Biochemist: The target is an Imm1 family immunity protein from Burkholderia: MYADDFDGENEVATLDELIEFLGRKPAFNANNFTLTFEDDGFPQLNIFSKDEIAVVYYMDAGENFVSQGRSREVAVETFYENKLGGEVKLAKSCVVAKDEAIEAAKQFFSTRKRPDVLSWDEL

The starting binder is a nanobody, numbered sequentially along its chain: DVQLVESGGGLVQPGGSLRLSCAASESIFGIYPMAWYRQGPGEQRELVAVILGEYNKSYADSVKGRFTISRDNAKNMVYLLMSNLRPEDTAVYYCNRGRNGPWGQGTQVTVSS

Predicted starting complex, target first:
């Protein structure tokens, strides 16, 4: 599986390698992961992570989904696109625990389908 | 409601280039996936490219290496740079937030010698 983050392009072959990779926080105690099985292909799992929280996107040929968290607060959480910054403000209602994002990534690795360990909002 | 307006289409020779633009009527809160679609004569609408962020892009196999999707959030703009155009790229091009409309008028791209 192709796995990109703040430090560039990588490849993971096992669940253990995936879990280790998803623990990386190169800057701002954060990262921006892109997981695919084909170079620039679909389906794609994108994970913005910071501290112990994340927002997850699943994109498949025009069907786009974002993680549904528990917060009902009308507010934003700041994430980062790259190791130099590139601040991105995402709705707190989309925020999940990083551990939940990792479980979603593991399920995506195994099934190549939208993880059902998260609740999703269609975009 | 967000309105999306496509522009930049035209008539071009094979091997030529065009840059399509998509103007959004209002800012989208946070990163929101934006996409280009196309529909040729008598064909179904097909996905061309998707952008979530600068490092989160994807392309249809038929356009990989020739087309580049990009966005400028400060200007509420999405772009499609098309290079090495072929007659098979002839279509009306649409920008949208997902496959579930409403769809705009689109912008016509015609690749012909």
């Amino acid at each position: 599986m192709y796995a990109d983050d703040f430090d560039g392009e990588n490849e993971v072959a096992t669940l253990d390698e995936l879990i280790e990779f998803l623990g990386r926080k190169p800057a701002f105690n954060a990262n921006n992961f892109t997981l695919t099985f084909e170079d620039d292909g679909f389906p794609q799992l994108n994970i913005f992570s910071k501290d112990e929280i994340a927002v997850v996107y699943y994109m498949d040929a025009g069907e786009n989904f974002v993680s549904q968290g528990r917060s009902r607060e009308v507010a934003v959480e700041t994430f980062y696109e790259n190791k130099l910054g590139g601040e991105v403000k995402l709705a707190k209602s989309c925020v999940v625990a990083k551990d939940e994002a990792i479980e979603a990534a593991k399920q995506f690795f195994s099934t190549r389908k939208r993880p059902d360990v998260l609740s999703w909002d269609e975009l | 409601d967000v309105q999306l307006v496509e522009s930049g289409g035209g008539l071009v020779q094979p091997g030529g280039s065009l840059r399509l633009s998509c103007a959004a009527s209002e800012s989208i809160f946070g990163i929101y996936p934006m996409a280009w679609y196309r529909q040729g004569p008598g064909e179904q609408r097909e996905l061309v490219a998707v952008i979530l962020g600068e490092y989160n892009k994807s392309y249809a196999d038929s356009v990989k290496g020739r087309f580049t999707i990009s966005r400028d959030n400060a200007k509420n703009m999405v772009y499609l740079l098309m290079s090495n155009l072929r007659p098979e790229d002839t279509a009306v091009y649409y920008c949208n937030r997902g496959r579930n409309g409403p769809w705009g008028q689109g912008t016509q791209v015609t690749v012909s010698s």

Structural biologist: All the structures and binding outcomes here come from computation rather than measurement.

Biochemist: Will the target be bound less tightly after R99L in the binder?

Structural biologist: Yes, less tightly, by prediction. R99 in CDR3 only grazes the target's G62 and E63, and with leucine the model finds no reliable placement for the binder. A greasy side chain may be a poor neighbor for that acidic glutamate.

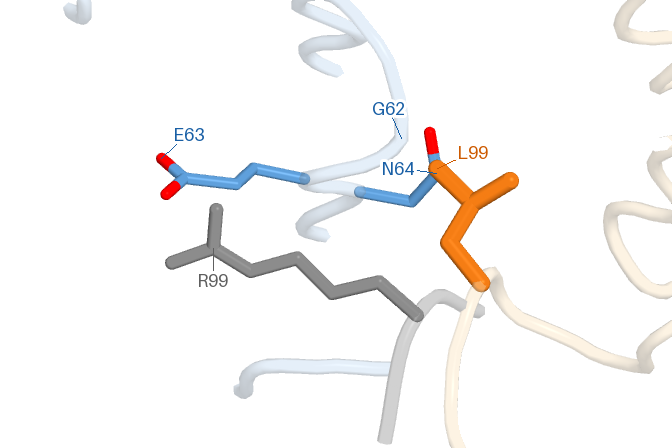
R99L, laid onto the earlier pose beside target G62, E63 and N64, with the old side chain gray, the new one orange and the target blue. Each close-up shows one of several predicted models, with close polar atoms joined by dashes; the description keeps to bonds found in a majority of the models.

Biochemist: Does R99I improve binding?

Structural biologist: No, it is predicted to make binding worse. Isoleucine rests against target G62 but, like leucine, has no charge to offer E63. The starting design remains the incumbent.

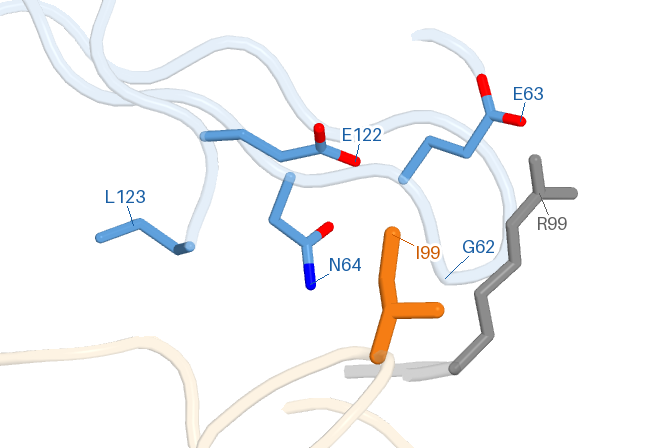
R99I near target G62, E63 and N64.

Biochemist: If we make I31E+P33V in CDR1, do we lose affinity?

Structural biologist: No, predicted affinity is about the same, so the incumbent stays. Glutamate gives up I31's contacts with target V88 and L90 and its backbone hydrogen bond to Y57. Valine trades proline's contacts with target M59 and N64 for Y57, keeping L123. Binder Y32 now lies against target F48 and Y57, which may offset the losses.

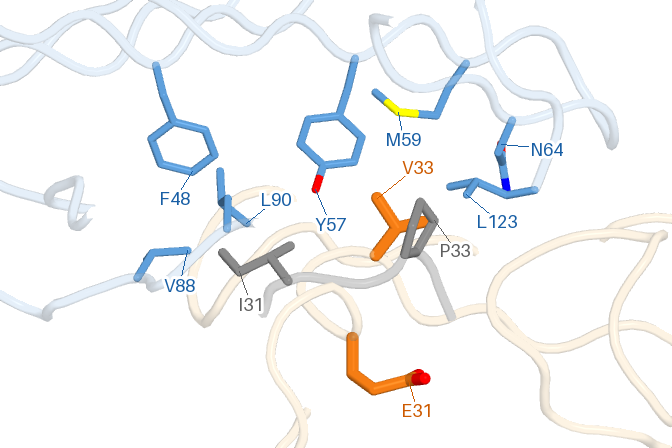
I31E+P33V among target Y57, M59, V88, L90 and L123.

Biochemist: Does Y32R+P33V disrupt association with the target?

Structural biologist: Yes, severely in the prediction, which yields no dependable complex. Both original residues lean on target L123. Since P33V was tolerated alongside I31E, I suspect the arginine, perhaps because Y32's ring is no longer there to compensate.

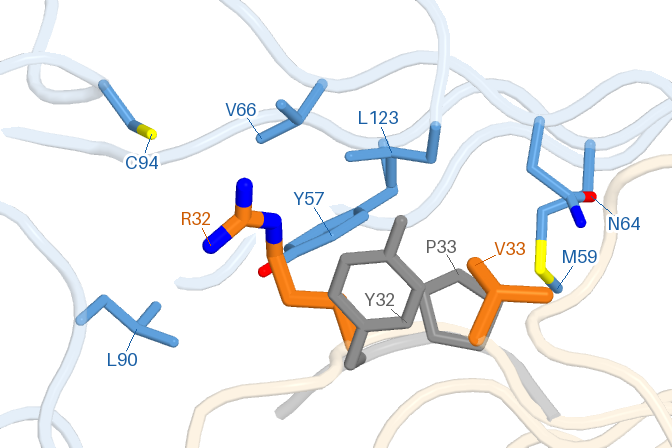
Y32R+P33V, laid onto the earlier pose near target Y57, M59, N64 and L123.

Biochemist: Frankly, is R99K bad news for binding?

Structural biologist: No, good news: predicted binding rises, and this becomes the incumbent. Where arginine only skimmed target E63, lysine settles against it and forms a salt bridge. The charge is unchanged, so lysine's shorter, slimmer side chain probably presents it better.

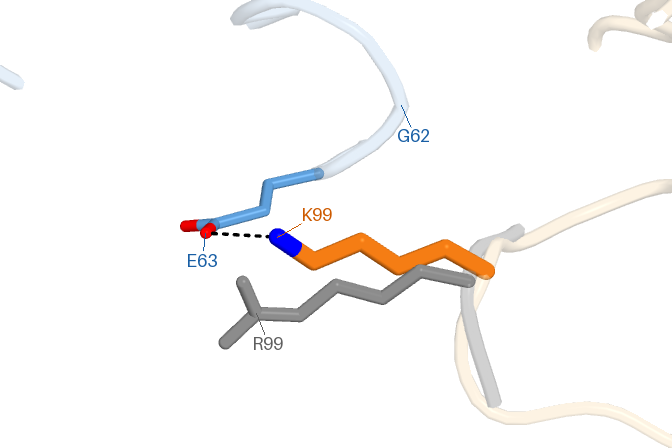
R99K beside target G62 and E63.

Biochemist: Will the target be held less tightly after E54T+Y59R in CDR2?

Structural biologist: Yes, the model expects a looser hold. Threonine keeps the backbone hydrogen bond to target E81 and adds a side-chain one, while arginine sits closer against target D40 than tyrosine did. But the binder shifts, and its N56 loses hydrogen bonds to target T34 and Q44, which may outweigh those local gains.

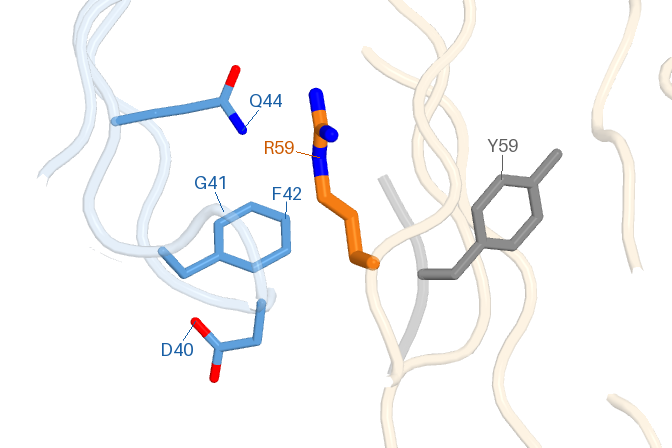
Y59R near target D40, G41, F42 and Q44.

Biochemist: Does N56I+N100S improve binding?

Structural biologist: No, computed binding is worse. Isoleucine replaces N56's hydrogen bonds to target T34 and Q44 with contacts against N46 and F48. In CDR3, serine loses N100's hydrogen bond to target E122. Either loss could be responsible.

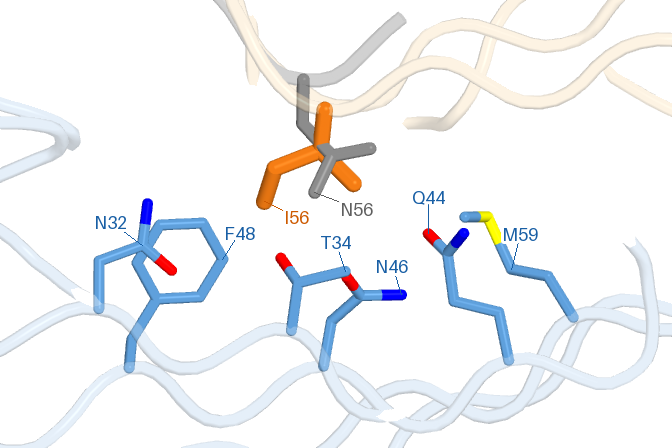
N56I among target T34, Q44, N46 and F48.

Biochemist: Do we lose affinity with P33Q+Y59V?

Structural biologist: Yes, predicted affinity falls sharply, and no credible binding arrangement emerges. The incumbent's P33 nestles among target Y57, M59, N64 and L123, whereas its Y59 hardly reaches D40. That makes the flexible, polar glutamine the likelier culprit, though the mutations aren't separated.

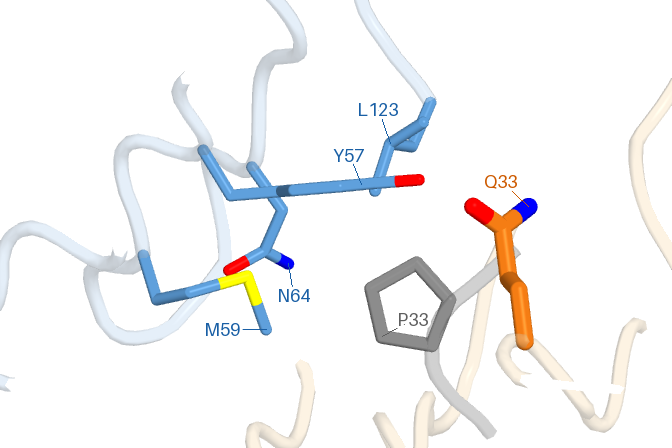
P33Q near target Y57, M59, N64 and L123.

Biochemist: Does Y55F+K99P disrupt association?

Structural biologist: Yes, modelled association is far weaker, and the binder moves on the target. In CDR2, phenylalanine still lies against target E81 and adds N82, but the backbone hydrogen bond to E81 goes. Proline touches target G62 and forfeits the salt bridge to E63, a plausible part of the cost.

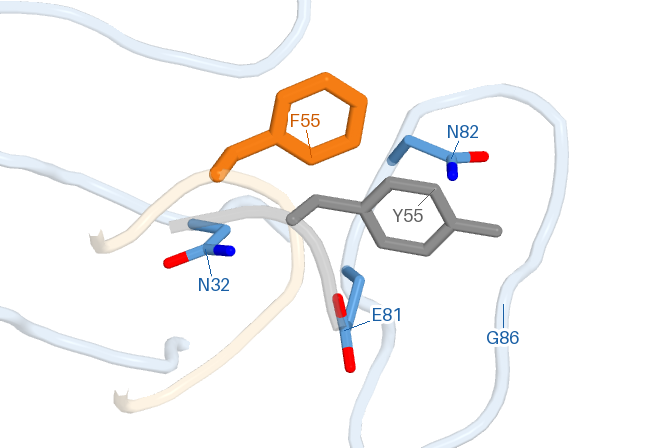
Y55F near target E81, N82 and G86.

Biochemist: Is L52Q+S58A bad news for binding?

Structural biologist: Yes, binding is predicted to suffer. L52 in CDR2 covers a largely hydrophobic patch of target N46, F48, Y57 and M59. Glutamine hydrogen-bonds to Y57 but lets go of N46 and F48. Alanine stays against target F42, yet lacks the hydroxyl that S58 offers target Q44. Both may contribute.

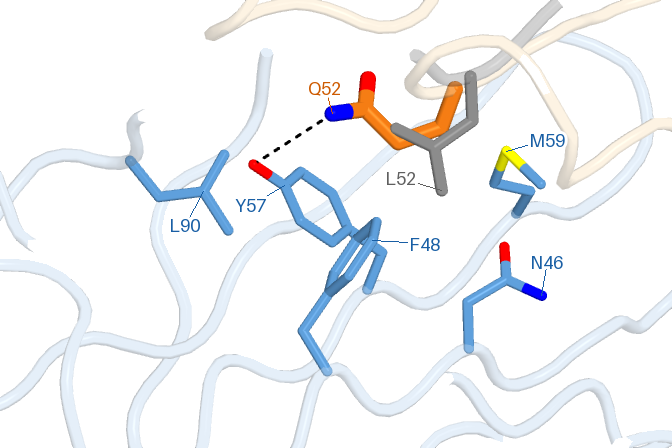
L52Q among target N46, F48, Y57 and M59.

Biochemist: Will the target be bound less tightly after G53D+Y59M?

Structural biologist: Yes, less tightly in the model. G53 in CDR2 only brushes target E81, and aspartate puts a negative charge right against it, probably causing repulsion. Methionine gains a backbone hydrogen bond with target D40, but binder Y55, N56 and N100 lose hydrogen bonds.

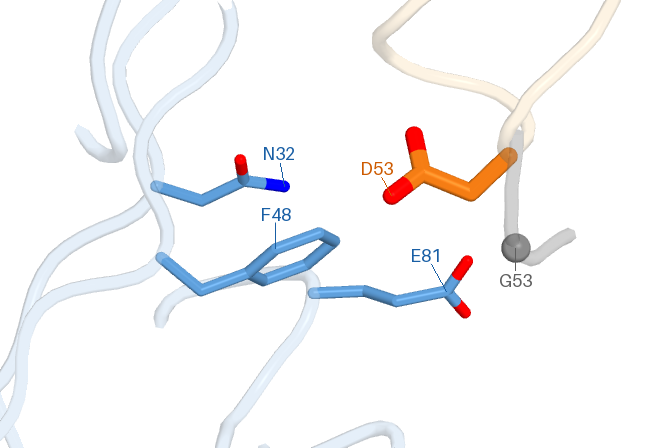
G53D near target N32, F48 and E81.

Biochemist: Does P33I+G53Y improve binding?

Structural biologist: No, predicted binding is much worse, with no trustworthy complex to inspect. Isoleucine replaces the compact proline against target Y57, M59, N64 and L123, and tyrosine puts a large ring where glycine sat beside E81. Crowding at either site is possible.

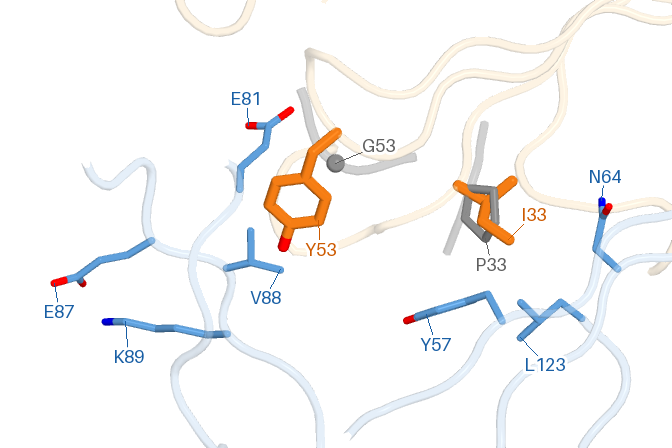
P33I+G53Y near target Y57, N64, E81, V88 and L123.

Biochemist: If we make S58Y+N100S, do we lose affinity?

Structural biologist: No, the model gives a large gain, and this is the new incumbent. Serine at 58 reached target F42 and Q44. Tyrosine lies across T34, F42 and Q44 and hydrogen-bonds to T34, Q44 and N46, its ring supplying surface and its hydroxyl suiting those polar strand residues. Binder S100 loses the bond to target E122 and only grazes L123. Tyrosine therefore looks like the driver, though it isn't tried alone.

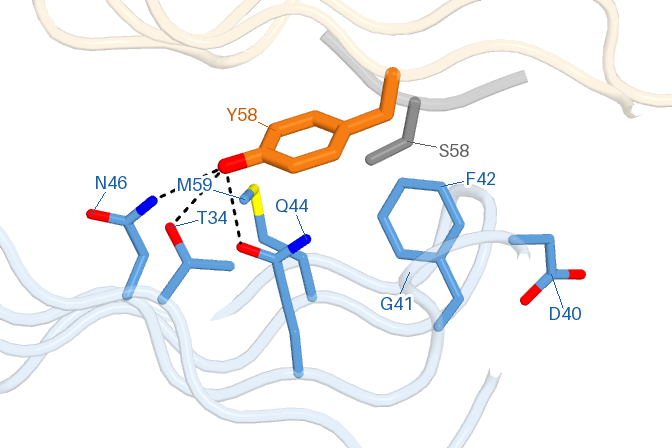
S58Y among target T34, F42, Q44 and N46.

Biochemist: Does Y32F+Y58H disrupt association?

Structural biologist: Yes, strongly, according to the prediction. Phenylalanine keeps Y32's contact with target L123. Histidine retains target F42 and Q44 but loses the hydrogen bonds to T34 and N46, presumably because it is too short. That again points to position 58, although the hydroxyl removed at 32 could also matter.

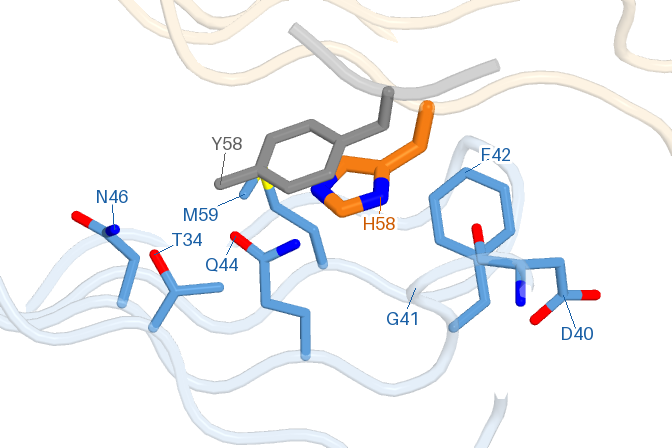
Y58H among target T34, F42, Q44 and N46.

Biochemist: Is G30N+Y32N in CDR1 bad news for binding?

Structural biologist: No, good news: computed binding rises, and the pair joins the incumbent. Binder position 30 stays at the fringe, now near target V76 and K89. Position 32 moves from target L123 to Y57 and L90. Binder I31 loses its hold on those same residues, but P33 gains L123 and framework Y37 hydrogen-bonds to target G62's backbone. The smaller residue at 32 may let the binder seat better, though neither mutation is isolated.

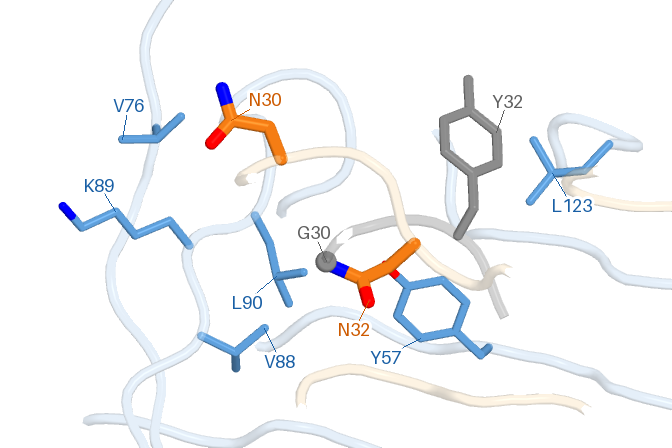
G30N+Y32N near target Y57, V76, K89, L90 and L123.

Biochemist: Will the target be held less tightly after P33E+S100D?

Structural biologist: Yes, far less tightly by prediction, and the model cannot place the binder convincingly. In the incumbent, S100 now hydrogen-bonds to the backbone of target E122 and L123. Aspartate would bring negative charge beside E122, while glutamate would push a charge into P33's mostly hydrophobic niche. Either could be costly.

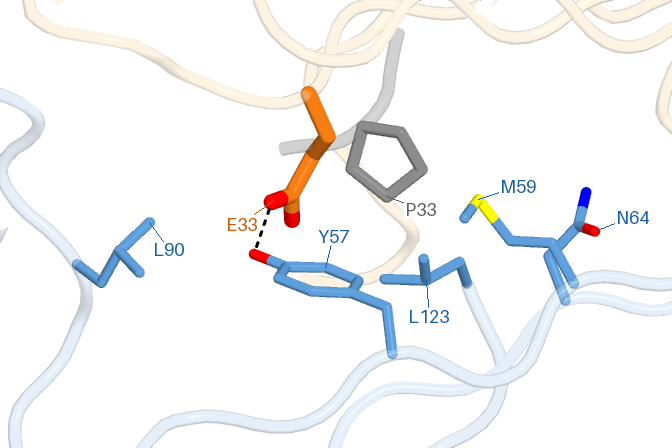
P33E near target Y57, M59, N64 and L123.

Biochemist: Does G53Y alone improve binding?

Structural biologist: No, it makes predicted binding much worse. Glycine hardly meets the target, whereas tyrosine contacts target F48, Y57, E81, V88 and L90 and hydrogen-bonds to Y57. Yet binder N32 loses target Y57, and binder Y37 loses G62. The ring may wedge the partners out of their fit, or the loop may need glycine's backbone freedom. More local contact need not mean a better interface.

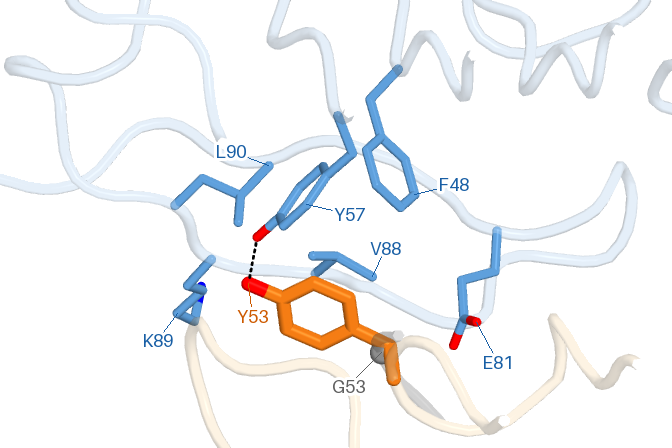
G53Y among target F48, Y57, E81, V88 and L90.

Biochemist: Do we lose affinity with F29L+S100P?

Structural biologist: Yes, modelled affinity falls steeply. Binder position 29 in CDR1 only skims target K89 either way. Proline touches target L123, but has neither a hydroxyl nor a backbone NH, and S100's hydrogen bonds to E122 and L123 vanish. That seems the likelier cause, and binder Y37 also loses target G62.

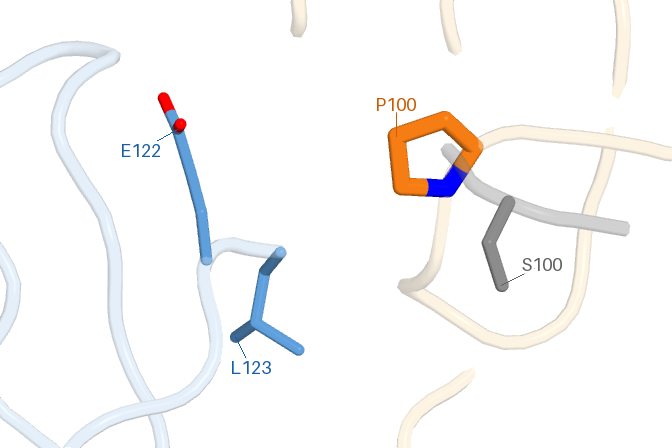
S100P beside target E122 and L123, with the old binder laid onto the new pose.

Biochemist: Which design comes out best overall?

Structural biologist: The incumbent carrying G30N+Y32N+S58Y+R99K+N100S, which is predicted to bind far better than the start, with a confidently modelled interface: DVQLVESGGGLVQPGGSLRLSCAASESIFNINPMAWYRQGPGEQRELVAVILGEYNKYYADSVKGRFTISRDNAKNMVYLLMSNLRPEDTAVYYCNRGKSGPWGQGTQVTVSS

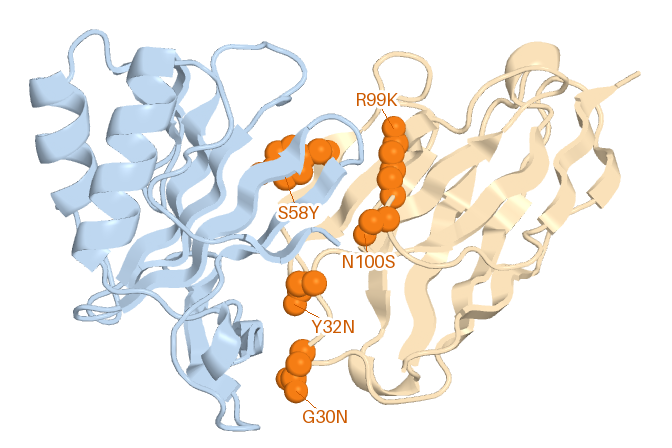
The final complex, with the target pale blue, the binder pale orange and the side chains that differ from the start as orange spheres.

Biochemist: So what does this target want from a binder?

Structural biologist: The predictions favor tyrosine at binder position 58, spanning target F42 and the polar T34, Q44 and N46. They favor compact nonpolar residues over the hydrophobic patch: binder L52 on target F48, Y57 and M59, and P33 on Y57, M59 and L123. Binder L47 and V50 cover target F42, the backbone of E54 and Y55 holds target E81, and asparagine at 32 fits against target Y57 and L90.

In CDR3, they favor lysine at 99 beside target E63, although the final model shows contact there without the earlier salt bridge, and serine at 100 bonding to the backbone at the target's C-terminus.

They argue against leucine or isoleucine at binder position 99 and a bulky ring at 53, where glycine does best. With less certainty, because these come only in pairs, avoid acids facing target E81 or E122, long polar side chains at binder 33 or 52, histidine at 58, and proline at 99 or 100.